User: The target is a Bacillus glutaredoxin family protein: MKIKEVIIYTNPFCMPCIWVKNWLDSKKINYAEKVIVDNEENFNELKTLNSEGTPTIRVSYEDGTEEIIIGYLVDKLEKVFHIK
The starting antibody Fv, numbered sequentially along each chain, is: VH: EVQLLESGGGLVQPGGSLRLSCAASGFTYVPGWDSWVRQAPGKGLEWVSSIHTLQGYTYYADSVKGRFTISRDNSKNTLYLQMNSLRAEDTAVYYCARPTGDPDRFYVYTQVWGQGTTVTVSS VL: QAVLTQPASLSASPGASASLTCTLRSGISVGGQYIYWYQQKPGSPPQYLLRYKSDSHKQQGSGVPSRFSGSKDASANAGILLISGLQSEDEADYYCMILIASGYVFGGGTKLTVL

Predicted starting complex, target first:
Amino acid sequence: MKIKEVIIYTNPFCMPCIWVKNWLDSKKINYAEKVIVDNEENFNELKTLNSEGTPTIRVSYEDGTEEIIIGYLVDKLEKVFHIK
Amino acid sequence: EVQLLESGGGLVQPGGSLRLSCAASGFTYVPGWDSWVRQAPGKGLEWVSSIHTLQGYTYYADSVKGRFTISRDNSKNTLYLQMNSLRAEDTAVYYCARPTGDPDRFYVYTQVWGQGTTVTVSS
Amino acid sequence: QAVLTQPASLSASPGASASLTCTLRSGISVGGQYIYWYQQKPGSPPQYLLRYKSDSHKQQGSGVPSRFSGSKDASANAGILLISGLQSEDEADYYCMILIASGYVFGGGTKLTVL
């Protein structure tokens, strides 16, 4: 299944958000960052994903399905992005 | 009004232990990062440790890793710092800083700081 | 090299403006950072003032007057706290802070004197 878009929802006080971004950058994975504090629209988006925390990684596929990863979970990130 | 009160400071010998507490009153639970920050006499601010109120992740400054443990008691809305193997350089006023916000608008929050509790490590 | 560098002191007249700088170490770009600002008066705990990443990502602390504002100088790799219309009660120590992978890092602080 081909990845269409990667969005990471972040909080300015969130250390694991920095770790996820560093991980994505080190694997040369493109993503968009949406800060959920100080921005009502981004906060409301996070709520629609049934997530109460950051980081939340939203992986959208070309077939319209999505994978939601809540937290810095390296095993799950490697599985979703097909990295060993 | 939201207030934070630190306690548990005192005079202790090098190698000793103390447990600091930070109790909240008027505080509405807001997901975020609870922190300890210290200030040595005549010096600036130094971050010590943080804990995520929902997910429980903990972080420590290199100067305290392995010696200090941050924790919460959610039922009492209280933050703790267990300090072991204390050194003279740990002498400081210890502040807790916690997120707070409008209970109807969790996306807009700020930090509240306590008044501090003094730890003195001296022979 | 310190992660954050602040001038040790700054003086300005009542009614004037003060521009407090917080310079990031080479290798950390100011453009990607929230810069947090705190005020501490003698004998008191620090008080959160504001945070600034960009005009669309900023927050004024509760009860903090609008004459306090945040900005950045990208060419200097620095965050800026601007205090306009200085009042005697603005005399204090001011700290900046950023969040990096190893945790929160404070600058050394600037003592602002209002003369």

Model: All structures and binding outcomes here are computed predictions, with nothing measured experimentally.

User: Heavy Gln55 grazes target Thr54. Suppose heavy p.Gln55Tyr is introduced: what happens to binding?

Model: Little change is predicted, so the parent sequence stays. The tyrosine rests against target Ile70, apparently adding little.

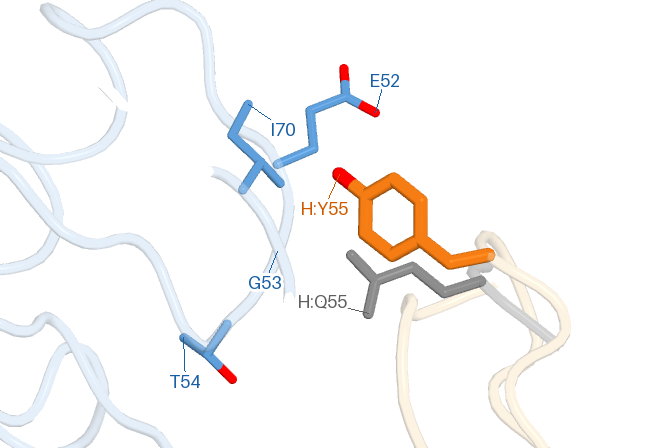
Heavy p.Gln55Tyr near target Thr54 and Ile70, with the old side chain gray, the new orange and the target blue. The close-ups each come from a single predicted structure, whose polar contacts are dashed; a bond that most other predictions lack is treated as absent in the text.

User: Light Leu99 contacts target Phe13, Cys14, Met15 and Ile18. How does light p.Leu99Met affect the bound state?

Model: Its modelled stability is about the same, and leucine stays. Methionine reaches the same residues, suggesting that either aliphatic side chain suits this nonpolar patch.

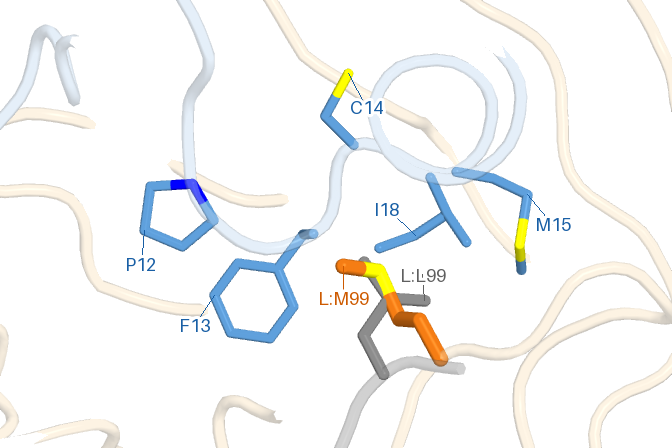
Light p.Leu99Met beside target Phe13, Met15 and Ile18.

User: Heavy Tyr107 contacts target Glu40 and Phe43. Light Tyr34 touches target Pro12 and Val35 and hydrogen-bonds to Asp38, while light Ala101's backbone bonds to target Trp19. Does heavy p.Tyr107Phe/light p.Tyr34Lys/light p.Ala101Ser reduce the hold?

Model: Yes, the predicted hold is reduced, and the candidate is dropped. It cannot be placed reliably on the target. Losing light Tyr34's contacts may matter, but no mutation is isolated.

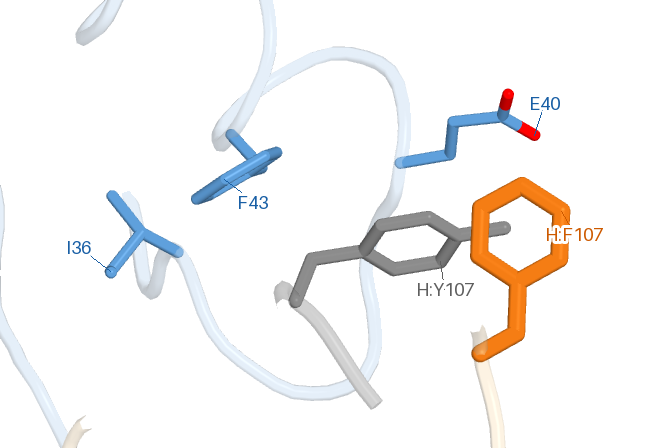
Heavy p.Tyr107Phe overlaid on the parent pose, near target Glu40 and Phe43.

User: Heavy Ser50 and light Gly103 both skim target Met15. What happens with heavy p.Ser50Arg/light p.Gly103Asn?

Model: Binding is expected to weaken, so neither is kept. The pose is uncertain, leaving crowding around target Met15 as only a possible explanation.

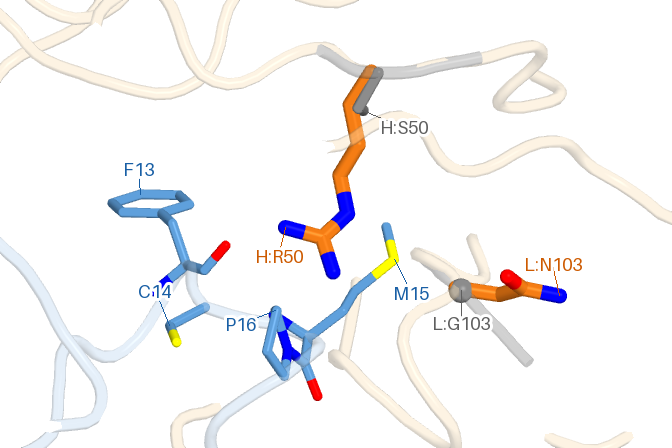
Heavy p.Ser50Arg/light p.Gly103Asn overlaid on the parent pose, around target Met15.

User: Light Tyr104 touches target Phe13 and Met15 and hydrogen-bonds to Phe13's backbone. How would you characterise the impact of light p.Tyr104Phe?

Model: The computed bound state is about as stable, and tyrosine stays. Phenylalanine keeps both ring contacts without the hydrogen bond, so the hydroxyl seems dispensable.

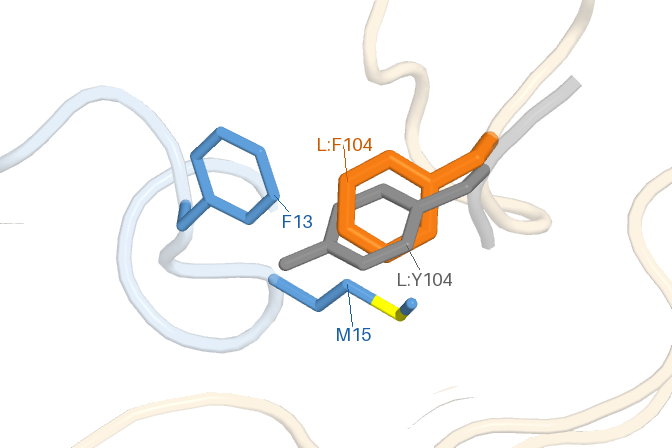
Light p.Tyr104Phe beside target Phe13 and Met15.

User: Heavy Phe106 leans on target Phe43, and light Ala101 has its backbone bond to target Trp19. Does heavy p.Phe106Pro/light p.Ala101Pro loosen the hold?

Model: No, the predicted hold becomes firmer, and this becomes the parent sequence. Both contacts persist, and light Pro101 adds target Ile18. Heavy Tyr107 gains target Asp38 and Asn39, and heavy Pro31's backbone bonds to target Asn11, though light Tyr34 loses its hydrogen bond. The prolines may stiffen both CDR3 loops in useful shapes, but their contributions cannot be separated.

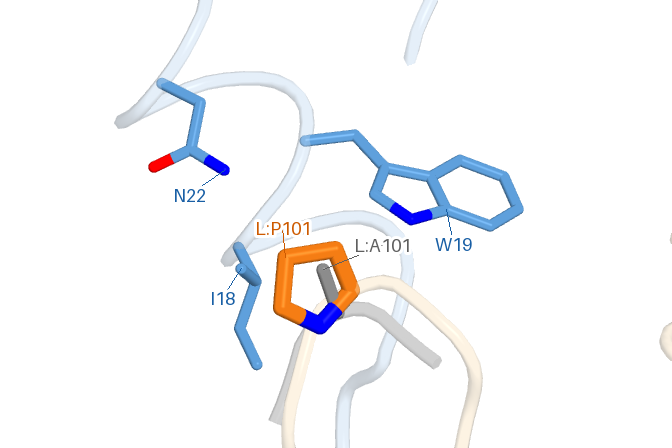
Light p.Ala101Pro near target Ile18, Trp19 and Asn22.

User: Heavy His52 only brushes target Thr54. Suppose heavy p.His52Asp is introduced: what follows?

Model: Binding is predicted to improve, and the mutation is carried forward. The aspartate has no stable target contact, but heavy Tyr29 now bonds to target Glu52's backbone and heavy Leu54 meets target Gly53. The smaller side chain may let neighbouring loops settle closer.

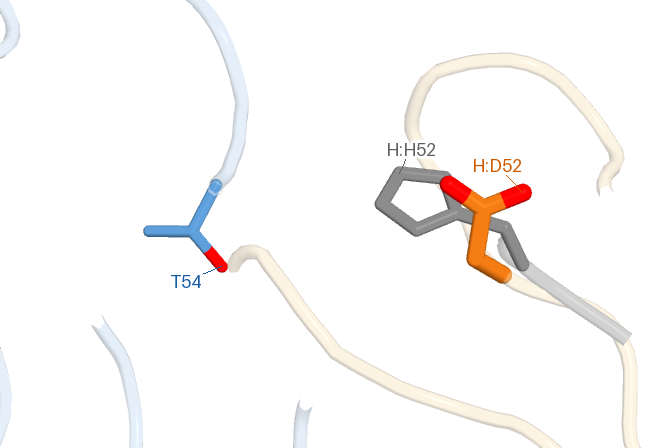
Heavy p.His52Asp near target Thr54.

User: Heavy Gln55 now lightly touches target Ile70 through Leu73. What does heavy p.Gln55Asn do to the bound state?

Model: Its predicted stability hardly moves, so glutamine stays. The shorter amide only grazes target Gly71, suggesting that those faint contacts contribute little.

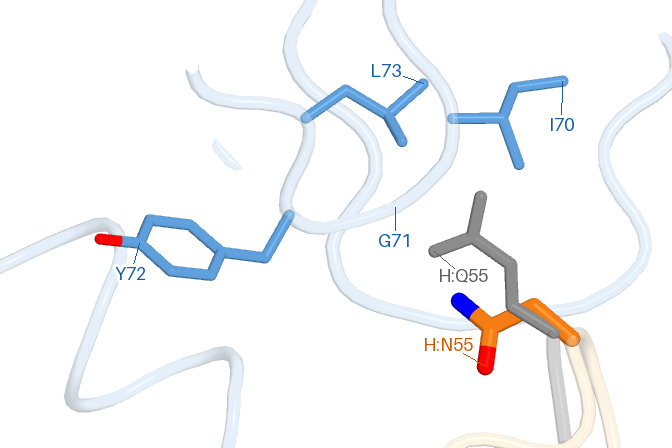
Heavy p.Gln55Asn beside target Ile70 through Leu73.

User: Heavy Tyr107 contacts target Asp38 through Glu40 and Phe43, heavy Val108 skims target Asp38, and light Leu99 sits on its nonpolar patch. Does heavy p.Tyr107Phe/heavy p.Val108Tyr/light p.Leu99Trp reduce the hold?

Model: Yes, the modelled hold weakens, and the parent sequence stands. The phenylalanine preserves the old contacts, the tyrosine lies against target Asp38, and the tryptophan bonds to target Pro12's backbone. However, light Pro101 and Tyr104 lose their hydrogen bonds, perhaps because the bulky tryptophan displaces their loop.

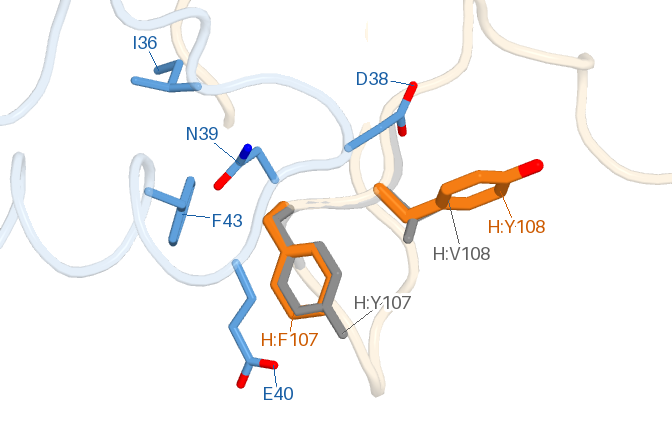
Heavy p.Tyr107Phe/p.Val108Tyr near target Asp38, Glu40 and Phe43.

User: Heavy Trp33 covers target Phe13, Cys14 and Pro16, while light Gly103 grazes target Met15. What happens with heavy p.Trp33Gln/light p.Gly103Leu?

Model: Binding is expected to change little, and neither is kept. The glutamine contacts target Met15, which the leucine scarcely reaches. The large ring appears replaceable, although the mutations could offset each other.

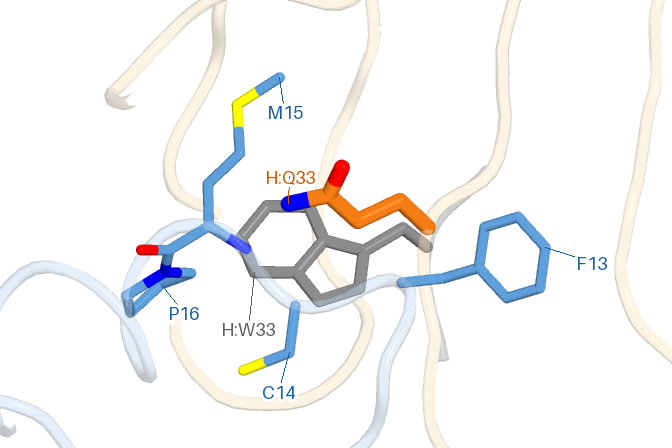
Heavy p.Trp33Gln beside target Phe13 through Pro16.

User: Heavy Tyr29 bonds to target Glu52, heavy Leu54 touches target Gly53, Thr54 and Ile70, and heavy Tyr107 lies along target Asp38 through Glu40 and Phe43. How does heavy p.Tyr29Glu/p.Leu54Ile/p.Tyr107Leu affect the bound state?

Model: Its computed stability is similar, so the parent sequence remains. The glutamate has no lasting contact, the isoleucine meets target Glu52 and Gly53, and the leucine retains only Phe43. New contacts with target Phe13 from heavy Gln111 and light Tyr48 and Met97 may compensate.

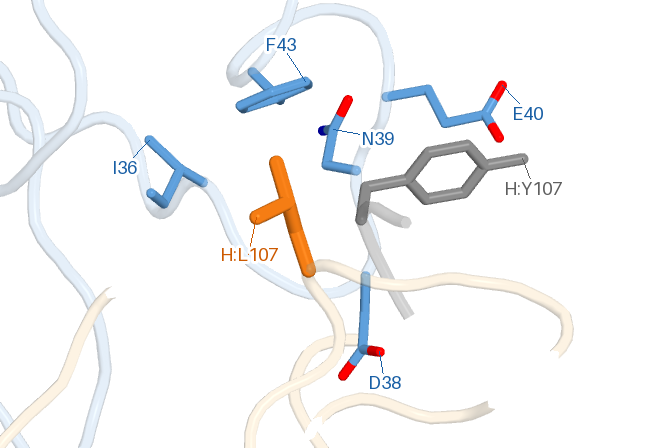
Heavy p.Tyr107Leu near target Asp38, Glu40 and Phe43.

User: Heavy Tyr109 rests on target Val37, with heavy Tyr29 and light Leu99 placed as before. Does heavy p.Tyr29Arg/heavy p.Tyr109Asn/light p.Leu99Trp loosen the hold?

Model: Yes, a looser hold is predicted, and the candidate is set aside. The arginine loses the bond to target Glu52, the asparagine hardly reaches target Val37, and the tryptophan gives up target Met15. Light Pro101 again loses its hydrogen bond. Both candidates with light Trp99 fare worse, though neither isolates it.

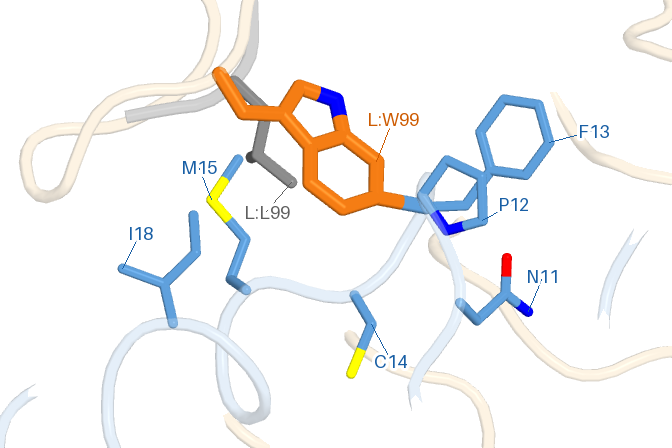
Light p.Leu99Trp beside target Phe13, Met15 and Ile18.

User: Heavy Pro31 touches target Ile36 and Gly53 and bonds to Asn11. Heavy Trp33 still covers target Phe13, Cys14 and Pro16, and heavy Val108 skims target Asp38. Suppose heavy p.Pro31Phe/p.Trp33Glu/p.Val108Tyr is introduced: what happens?

Model: Predicted binding improves, and all three enter the parent sequence. The phenylalanine adds target Phe43, Leu46 and Glu52, the glutamate hydrogen-bonds to target Met15's backbone, and the tyrosine merely brushes target Asp38. Filling a largely nonpolar hollow and satisfying a backbone amide could both help, but the credit cannot be divided.

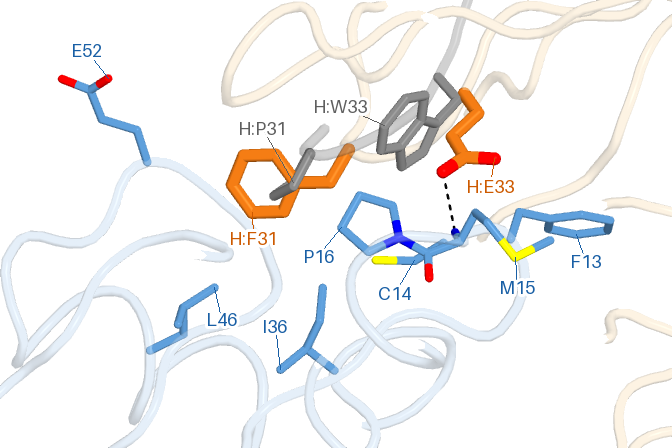
Heavy p.Pro31Phe/p.Trp33Glu near target Met15, Ile36 and Leu46.

User: With heavy Phe31 in that hollow, how would you characterise the impact of heavy p.Phe31Met?

Model: The modelled bound state is about as stable, and phenylalanine stays. Methionine keeps target Ile36, Leu46 and Gly53 but loses Asn11, Phe43 and Glu52, suggesting that nonpolar bulk matters more than aromaticity.

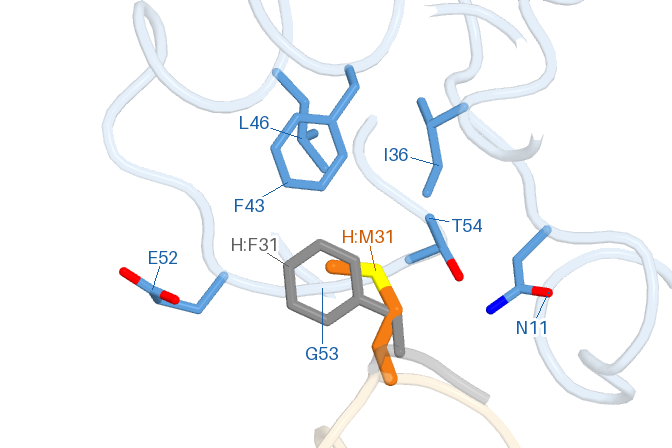
Heavy p.Phe31Met among target Ile36, Phe43, Leu46 and Gly53.

User: Heavy Glu33 contacts target Phe13 through Met15 and bonds to Met15's backbone. Does heavy p.Glu33Asp reduce the hold?

Model: No, the predicted hold is firmer, and aspartate is kept. It preserves that bond and adds one between its own backbone and target Phe13's. The shorter side chain probably draws the backbones together, outweighing lost heavy CDR3 contacts with target Asp38 and Phe43.

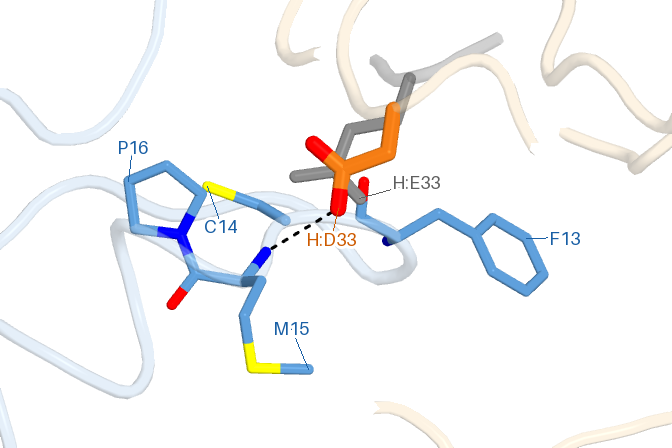
Heavy p.Glu33Asp beside target Phe13, Cys14 and Met15.

User: Which candidate is best overall?

Model: The one carrying heavy p.Pro31Phe/p.Trp33Asp/p.His52Asp/p.Phe106Pro/p.Val108Tyr and light p.Ala101Pro is predicted to bind far better than the start, with a confidently modelled interface.

Its sequence is: VH: EVQLLESGGGLVQPGGSLRLSCAASGFTYVFGDDSWVRQAPGKGLEWVSSIDTLQGYTYYADSVKGRFTISRDNSKNTLYLQMNSLRAEDTAVYYCARPTGDPDRPYYYTQVWGQGTTVTVSS VL: QAVLTQPASLSASPGASASLTCTLRSGISVGGQYIYWYQQKPGSPPQYLLRYKSDSHKQQGSGVPSRFSGSKDASANAGILLISGLQSEDEADYYCMILIPSGYVFGGGTKLTVL

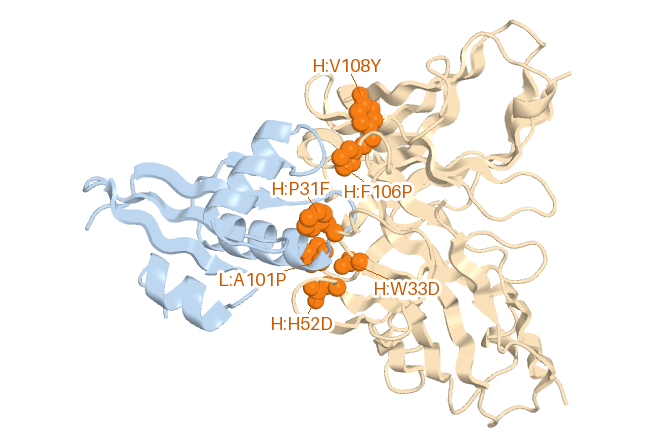
The final complex, with the target pale blue, the binder pale orange and the mutated side chains as orange spheres.

User: What does this target want from a binder?

Model: The predictions favour enclosing the target's Asn11 to Cys14 loop and the helix after it. Heavy Tyr109 and light Tyr36 and Tyr48 surround target Phe13 with aromatic rings, while heavy Tyr59 and light Leu99 and Tyr104 cover target Met15. Further out, light Arg51 forms a salt bridge with target Asp38, and heavy Gln55 and Tyr57 bond to target Tyr72's backbone.

The clearest preferences are for aspartate at heavy 33, where it bonds to the target backbone, and at heavy 52, where its benefit seems indirect. Grouped mutations also support a large nonpolar side chain at heavy 31 and prolines at heavy 106 and light 101. Leucine or methionine suits light 99, and either tyrosine or phenylalanine suits light 104.

The predictions disfavour combinations that put tryptophan at light 99, enlarge heavy 50 and light 103 together, or replace light Tyr34 with lysine or heavy Tyr109 with asparagine, although none of those mutations is assessed alone.